Biochemist: What does the starting design look like, and how does it sit? The target is a STAS domain-containing protein from Leptospira, or possibly one domain of it: MARKTKYLSIREIENAYEIQVHSKEYTPEVEDEITSVIAMLFFQTRSHIQLDVTSLNSIPQAFLTQILRLAKDLRMKKRVLVLLGVPYSVYFVLQRFQLLSLFFQTKEGMIRKKFHNPLLAKEESQG

The binder is a nanobody, numbered sequentially along its chain: QVQLQESGGGLVQPGGSLRLSCSASGSTSGIFARGWYRQALGKQRELVANIIFGFVIFYIDSVKGRFTISRDNAKNMVYLQMNSLKPEDTAVYFCNAVKSGGGNFDDLDDYWGQGTQVTVSS

Predicted starting complex, target first:
């Protein structure tokens, strides 16, 4: 089932829900929508979560903190957060501090590209 | 500008304990990682423990189960409790803070204390 809010697209993919952000800036309004959708998916499903942040110009510290907390919370439930579309600088922070293992992903799958083919949902990535 | 100051080093016998403290002052907004590193004579500086984003904790294998990193945000303090000390723990211990200059992690600034000596010998 696909849904769209003002700033997000949400769709069910194989064994996961994909959240795709459609804003260049991480405003309080975007934060509120992401937080609400994450809470809904975390508590109302048992699915993995895929978060695509390609459109954001930057990943603020507060957002990366939220992403890491979600990744750990999902891992405790034997669920995975797949993180897509981060800038190179964010990837290197994750690498430097040994945080990459929280995501179960390759470098190529995580780092921002113009056209992205998610590791978990190849049929839906070719839309 | 961030200033870090370590304290609590000293001489201790094998099996003993020490507690290191690190205060942070100055422009501490934007610090997202705090940690302890050590440098033994003739060796390069190595990570010991980190707290990242206030909740993700990492230890190197050689200290896991013996050392505990903790923090007090109200006092801008980070601690390293070192138990069951061994001669190979002998080193100068440095506290570290990593600050992002903006909300994007493009320009990371590392800050270091001057170090505190820990010597474990009989």
């Amino acid at each position: 089932m696909a849904r769209k809010t003002k700033y997000l697209s949400i769709r069910e993919i194989e064994n996961a829900y994909e959240i795709q952000v459609h804003s260049k800036e991480y405003t309080p309004e975007v934060e509120d929508e992401i937080t609400s959708v994450i809470a809904m998916l975390f508590f109302q499903t048992r699915s993995h979560i895929q978060l695509d942040v390609t459109s954001l110009n930057s990943i603020p510290q507060a957002f990366l903190t939220q992403i890491l907390r979600l990744a750990k919370d999902l891992r405790m439930k034997k669920r995975v957060l797949v993180l897509l579309g981060v800038p190179y600088s964010v990837y290197f922070v994750l690498q430097r501090f040994q945080l990459l293992s929280l995501f179960f992903q390759t470098k190529e799958g995580m780092i921002r590209k113009k056209f992205h083919n998610p590791l978990l949902a190849k049929e839906e990535s070719q839309g | 500008q961030v200033q870090l100051q370590e304290s609590g080093g000293g001489l201790v016998q094998p099996g003993g304990s020490l507690r290191l403290s690190c205060s942070a002052s100055g422009s501490t907004s934007g610090i997202f990682a705090r940690g302890w590193y050590r440098q033994a004579l003739g060796k390069q500086r190595e990570l010991v423990a980190n707290i990242i984003f206030g909740f993700v904790i990492f230890y190197i294998d050689s200290v896991k189960g013996r050392f505990t990193i903790s923090r007090d945000n109200a006092k801008n303090m980070v601690y390293l409790q070192m138990n069951s000390l061994k001669p190979e723990d002998t080193a100068v211990y440095f506290c570290n803070a990593v600050k992002s200059g903006g909300g994007n992690f493009d320009d990371l600034d590392d800050y270091w204390g001057q170090g505190t000596q820990v010597t474990v010998s009989s």

Structural biologist: All the structures and effects here are computational predictions, judged at the interface, and none is measured. The nanobody lies against a mostly helical face. Its Phe32, Ala33, Asn50, Ile52 and Val98 gather around target Phe97. From CDR2, Phe53 and Phe55 cover the target helix running from Gln61 to Lys72. From CDR3, Phe105 rests on target Gln61, Leu64 and Val93, Asp106 hydrogen-bonds to target Ser89, and Asp110 forms a salt bridge with target Arg96.

Biochemist: Taking that as the parent, what does Gly30Ala + Phe55Val + Phe105Ser + Asp106Glu do?

Structural biologist: It ranks far lower, and the variant cannot be placed reliably on the target. It gives up two interface rings and lengthens the acid that reached target Ser89. Lost hydrophobic surface is a plausible cause, but the replacements cannot be judged separately.

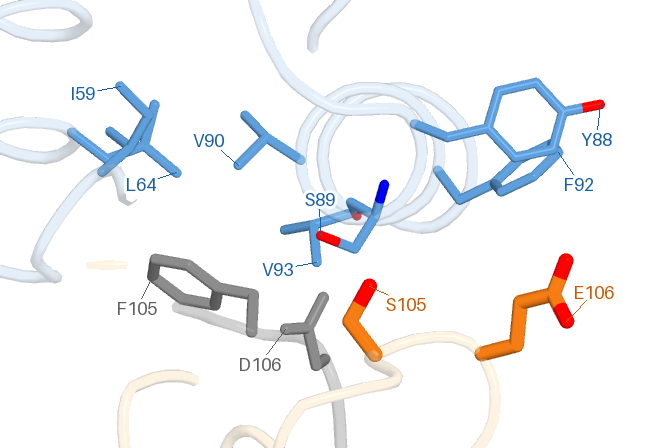
Phe105Ser + Asp106Glu overlaid on the parent's pose near target Leu64, Ser89 and Val93, with old side chains gray, new ones orange and target residues blue. In every panel, a dashed line is a polar contact in that particular model; a bond that most other predictions lack is treated as absent in the text.

Biochemist: What about Phe32Leu alone, in CDR1?

Structural biologist: That is computed to be unfavorable. Phenylalanine spans target Gln61, Val93 and Phe97, whereas leucine reaches only Phe97. Binder Ile31 and Phe53 pick up contacts, but these apparently cannot substitute for a broad ring bridging the two helices.

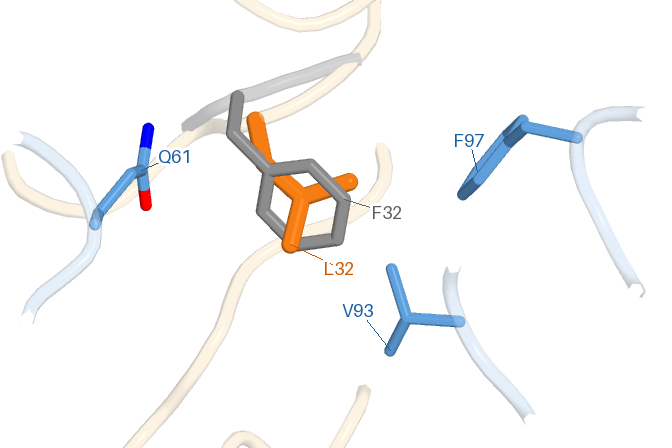
Phe32Leu with target Gln61, Val93 and Phe97.

Biochemist: And Val98Asn, in CDR3?

Structural biologist: It ranks lower than the parent. Asparagine keeps valine's contact with target Phe97 and adds a hydrogen bond to target Arg96. Burying an amide beside an aromatic ring means stripping away its water, which probably costs more than the bond returns.

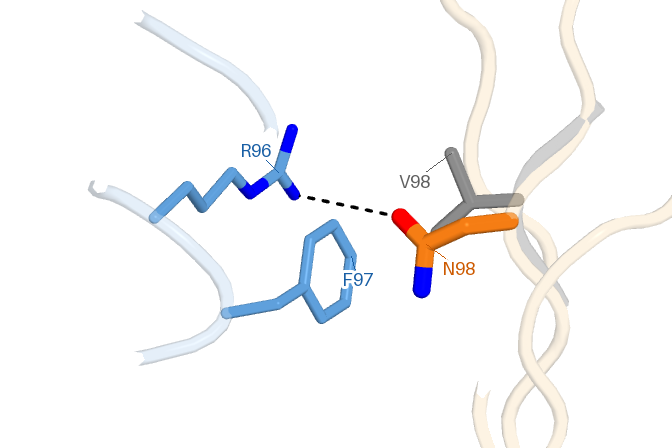
Val98Asn beside target Arg96 and Phe97.

Biochemist: How does Phe53Leu + Phe55Ile + Phe58Tyr + Asn104Thr fare?

Structural biologist: It ranks about level, so the parent stays. Leu53 and Ile55 both lose target Leu68, although Ile55 gains target Thr65 and a backbone hydrogen bond to Lys72. Tyr58 still lies against target Gln98. Thr104 keeps target Ser58 but drops the backbone bond to Ser89, while binder Ser100 gains a bond to target Gln61. Gains and losses may cancel.

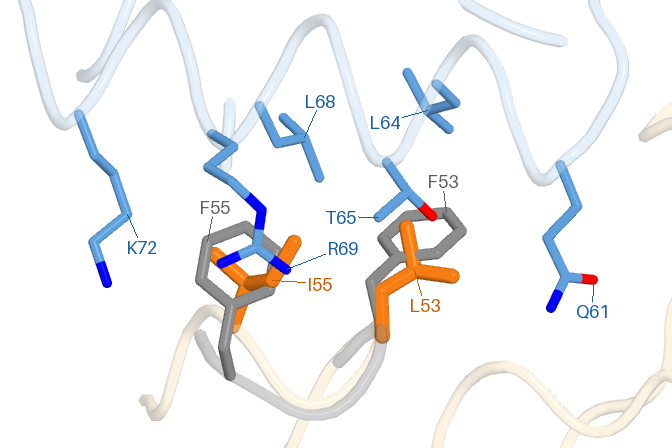
Phe53Leu + Phe55Ile along target Leu64, Thr65, Leu68, Arg69 and Lys72.

Biochemist: What happens with Phe58Tyr + Asn104Thr + Leu108Ile + Asp109Leu?

Structural biologist: This variant ranks higher and becomes the parent. Tyr58 and Thr104 behave as before. Ile108 settles against target Val93, which leucine only grazed, and position 109 has no stable contact either way. Binder Ser100 and the Gly103 backbone now hydrogen-bond to target Gln61. CDR3 seems better seated, though no single replacement can claim the credit.

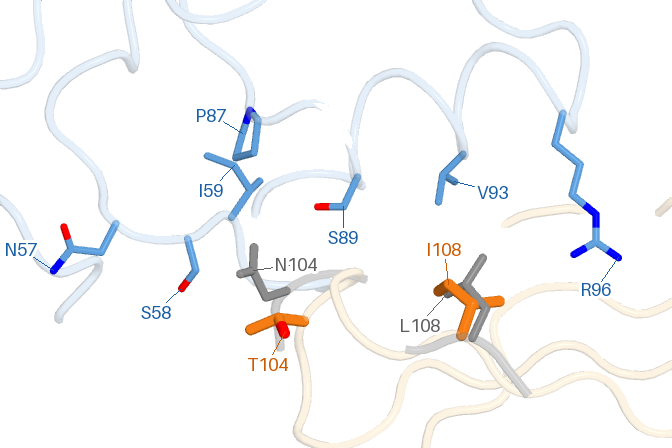
Asn104Thr + Leu108Ile near target Ser58, Ser89, Val93 and Arg96.

Biochemist: On that new parent, what does Phe55Tyr + Phe105Tyr do?

Structural biologist: The pair is computed to be strongly unfavorable. Tyr55 trades packing on target Leu68, Arg69 and Lys72 for Thr65 and a bond to the Arg69 backbone. Tyr105 keeps its neighbors, including target Leu64, Val90 and Val93, but brings a hydroxyl into that greasy patch. The Ser100 and Gly103 bonds and the Ile108 contact disappear, suggesting that CDR3 is disturbed.

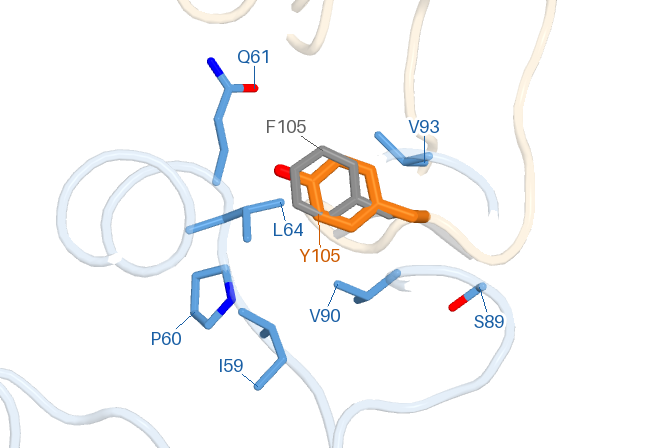
Phe105Tyr among target Gln61, Leu64, Ser89, Val90 and Val93.

Biochemist: And Asp106Phe + Ile108Lys?

Structural biologist: The variant falls far lower in rank. Phe106 touches target Ser89 but cannot hydrogen-bond as aspartate did. Lys108 still meets target Val93, placing a positive charge by a hydrophobic residue and near target Arg96. Either could be costly, and binder Gly103 also loses its bond to target Gln61.

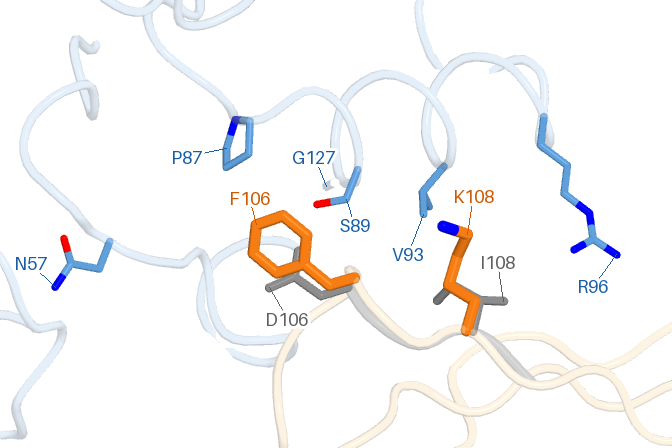
Asp106Phe + Ile108Lys near target Ser89, Val93 and Arg96.

Biochemist: What comes of Asn50Met + Tyr58Val + Asn96Tyr + Thr104Lys?

Structural biologist: It is computed to be very unfavorable. Met50 loses target Phe97 and Val58 loses target Gln98. Binder Tyr96 gains a hydrogen bond to target Arg96, and Lys104 keeps threonine's contact with target Ser58. The new bond seemingly cannot offset the loosening of CDR2.

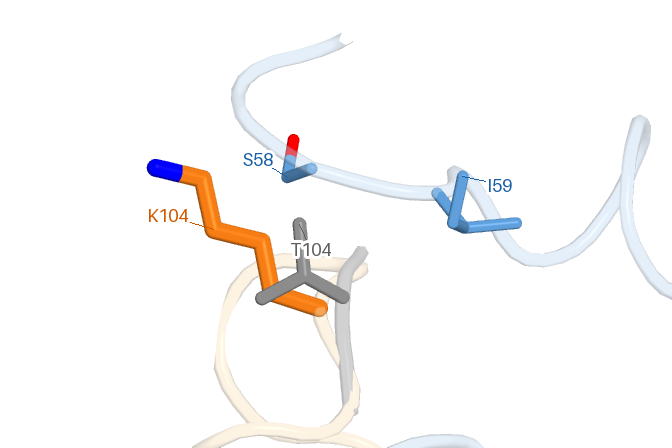
Thr104Lys beside target Ser58 and Ile59.

Biochemist: How about Ala33Leu + Tyr58Thr + Gly103Phe + Asp106Glu?

Structural biologist: That ranks far lower, with no dependable pose to inspect. In the parent, Ala33 touches target Phe97 and the Gly103 backbone bonds to that of target Gln61. Bulky replacements might crowd such close approaches, but the changes at 58 and 106 could matter too.

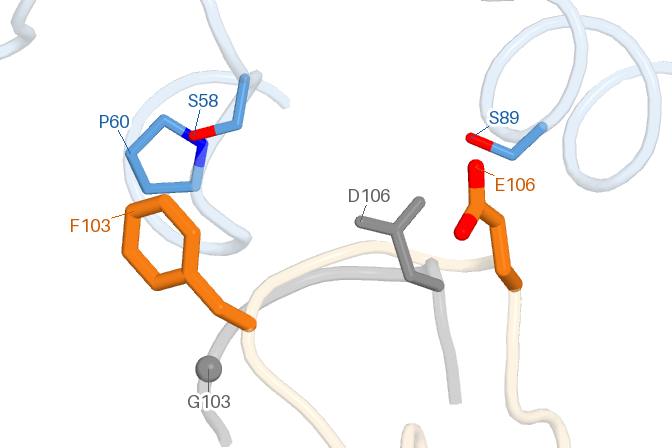
Gly103Phe + Asp106Glu near target Ser58, Pro60 and Ser89.

Biochemist: What does Ile52Val do by itself, in CDR2?

Structural biologist: It is computed to be favorable, and Val52 is carried forward. Valine is one carbon smaller and still contacts target Phe97. Neighboring Phe53 gains target Val93 and leaves Thr65, while the Gly103 bond to target Gln61 is lost. The trim may let CDR2 settle closer to the hydrophobic center.

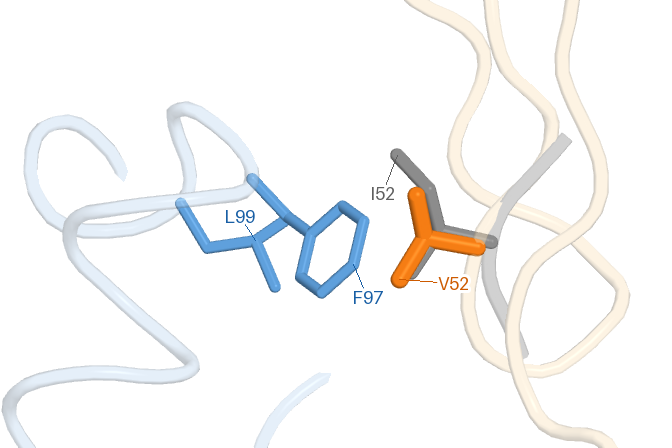
Ile52Val next to target Phe97 and Leu99.

Biochemist: With Val52 in place, what about Tyr58Arg + Ser100Arg?

Structural biologist: The ranking is essentially unchanged, and the parent stands. Arg58 retains target Gln98 and adds a hydrogen bond to the target's Phe97 backbone. Arg100 bonds to target Gln61 as serine did, and also lies against it. The cost of ordering long, charged side chains may absorb those gains.

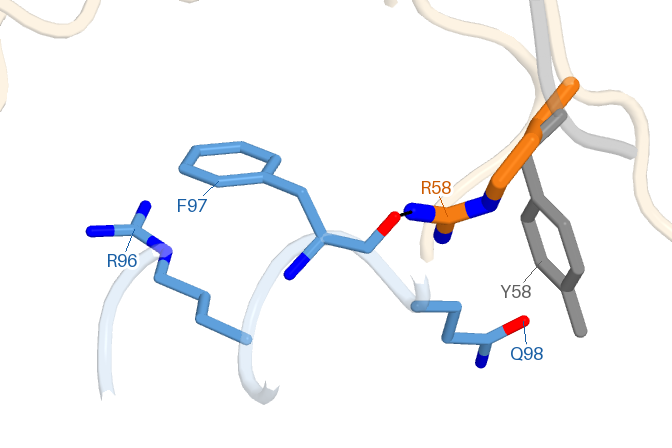
Tyr58Arg with target Arg96, Phe97 and Gln98.

Biochemist: And Gly30Asn + Tyr58Gln?

Structural biologist: This pair ranks higher and gives a new parent. Gln58 exchanges tyrosine's packing on target Gln98 for a hydrogen bond to the target's Phe97 backbone, a natural partner for a neutral amide. Asn30, like glycine, only brushes target Gln61, and the Gly103 bond returns. Arg58 also reached that backbone without a net gain, so the bond alone may not explain the result.

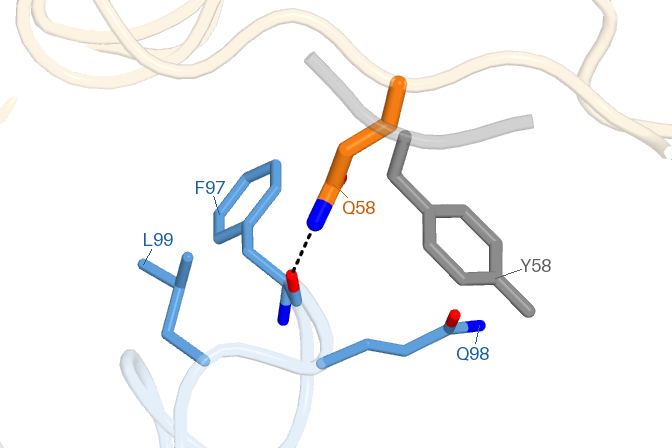
Tyr58Gln beside target Phe97, Gln98 and Leu99.

Biochemist: From there, what does Phe32Ile + Phe55Leu + Asp106Leu + Ile108Arg do?

Structural biologist: It ranks much lower. Ile32 loses target Val93 and Phe97, echoing the shorter reach of Leu32. Leu55 keeps target Leu68 and Arg69, with a backbone bond to Lys72. Leu106 cannot hydrogen-bond to target Ser89, and Arg108 lays a charged side chain against target Phe92 and Val93. Several of these could contribute.

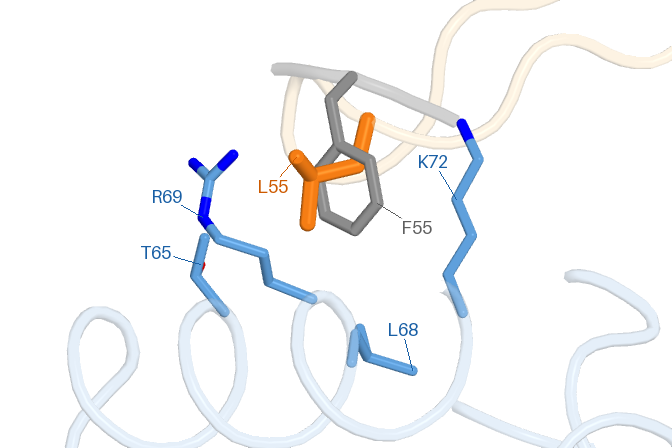
Phe55Leu facing target Thr65, Leu68, Arg69 and Lys72.

Biochemist: What about Phe55Met + Ser100Asp + Asp106Ser + Asp110Leu?

Structural biologist: The combination is computed to be highly unfavorable. Met55 swaps target Lys72 for Thr65. Asp100 loses target Gln61, Ser106 hardly reaches target Ser89, and Leu110 gives up the salt bridge to target Arg96. Dismantling so much of CDR3's polar network is the likely explanation.

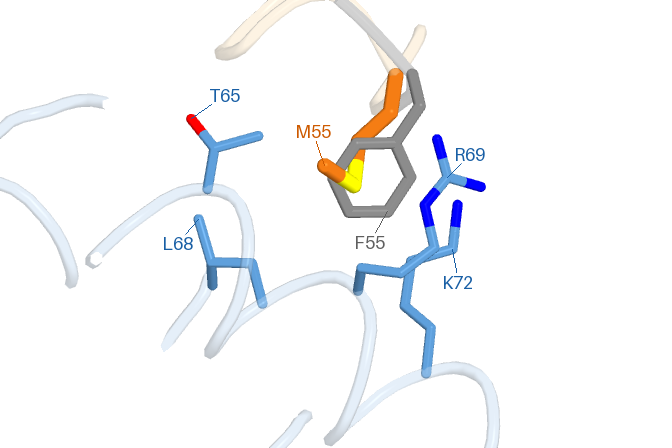
Phe55Met near target Thr65, Leu68, Arg69 and Lys72.

Biochemist: How does Phe53Leu + Val56Thr + Ser100Asp + Phe105Tyr come out?

Structural biologist: Far lower in rank, and its placement is uncertain. Thr56 puts a hydroxyl where valine met target Leu99, and Leu53 shrinks a ring that covered target Leu64, Leu68, Val93 and Leu99. Leu53 appeared in a level variant, whereas Asp100 and Tyr105 each appeared in a much poorer one, which casts more suspicion on them.

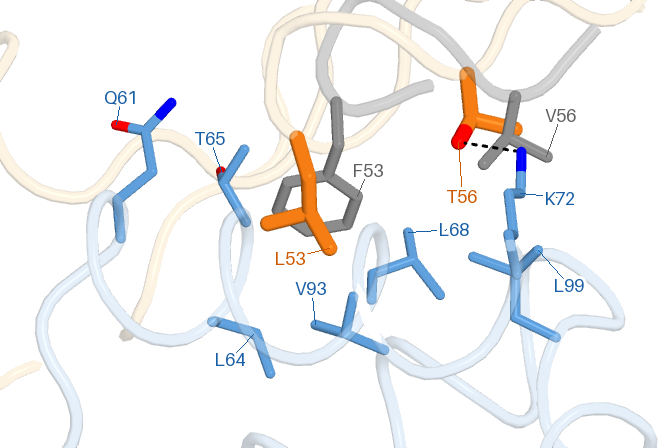
Phe53Leu + Val56Thr near target Leu64, Leu68, Val93 and Leu99.

Biochemist: And Val52Met + Phe105Ser?

Structural biologist: This is computed to be strongly unfavorable, again without a trustworthy pose. Methionine adds length beside target Phe97, where trimming helped. Serine is too small and polar to fill the ring's place among target Leu64, Val90 and Val93. Either change could be responsible.

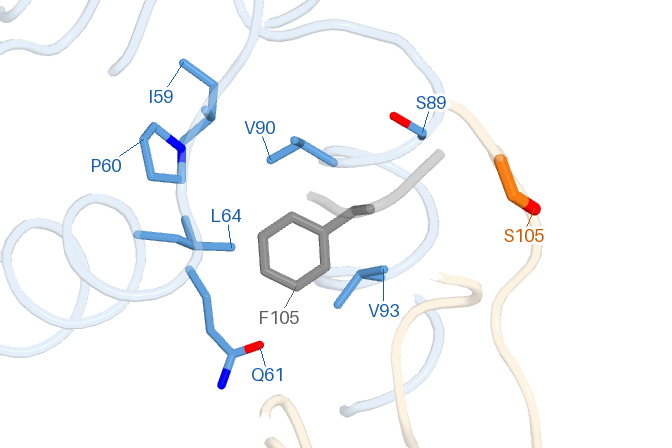
Phe105Ser overlaid on the parent's pose, with target Gln61, Leu64, Val90 and Val93.

Biochemist: Which design is best overall?

Structural biologist: The one carrying Gly30Asn + Ile52Val + Phe58Gln + Asn104Thr + Leu108Ile + Asp109Leu. It ranks far higher than the start, and its interface is confidently predicted, though real binding remains unknown. Its sequence is: QVQLQESGGGLVQPGGSLRLSCSASGSTSNIFARGWYRQALGKQRELVANIVFGFVIQYIDSVKGRFTISRDNAKNMVYLQMNSLKPEDTAVYFCNAVKSGGGTFDDILDYWGQGTQVTVSS

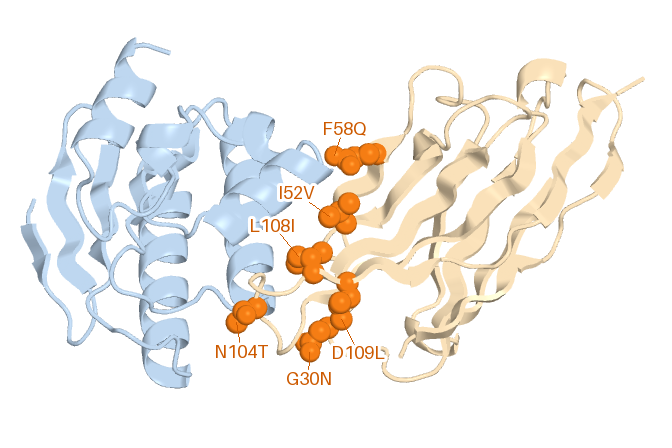
The whole final complex, with the target pale blue, the binder pale orange and side chains that differ from the start as orange spheres.

Biochemist: So what does this target want from a binder?

Structural biologist: The predictions favor a hydrophobic center over target Leu64, Leu68, Val93, Phe97 and Leu99. The binder supplies it with phenylalanines at 32, 53, 55 and 105, and compact nonpolar residues: Ala33, Val52, Val56, Val98 and Ile108. Single replacements support the ring at 32 and valines at 52 and 98. The rest is inferred from combinations, one of which tolerated aliphatic residues at 53 and 55.

Around that center, they favor well-matched polar partners: Gln58 for the target's Phe97 backbone, Ser100 and the Gly103 backbone for target Gln61, Asp106 for target Ser89, and Asp110 for target Arg96.

They argue against shrinking Phe32 or making Val98 polar. With less certainty about the individual cause, they also disfavor replacing Phe105 or Asp106, a positive charge at 108, aspartate at 100, and bulk at 33 or 103. Here, an extra hydrogen bond does not reliably pay for disturbed hydrophobic packing.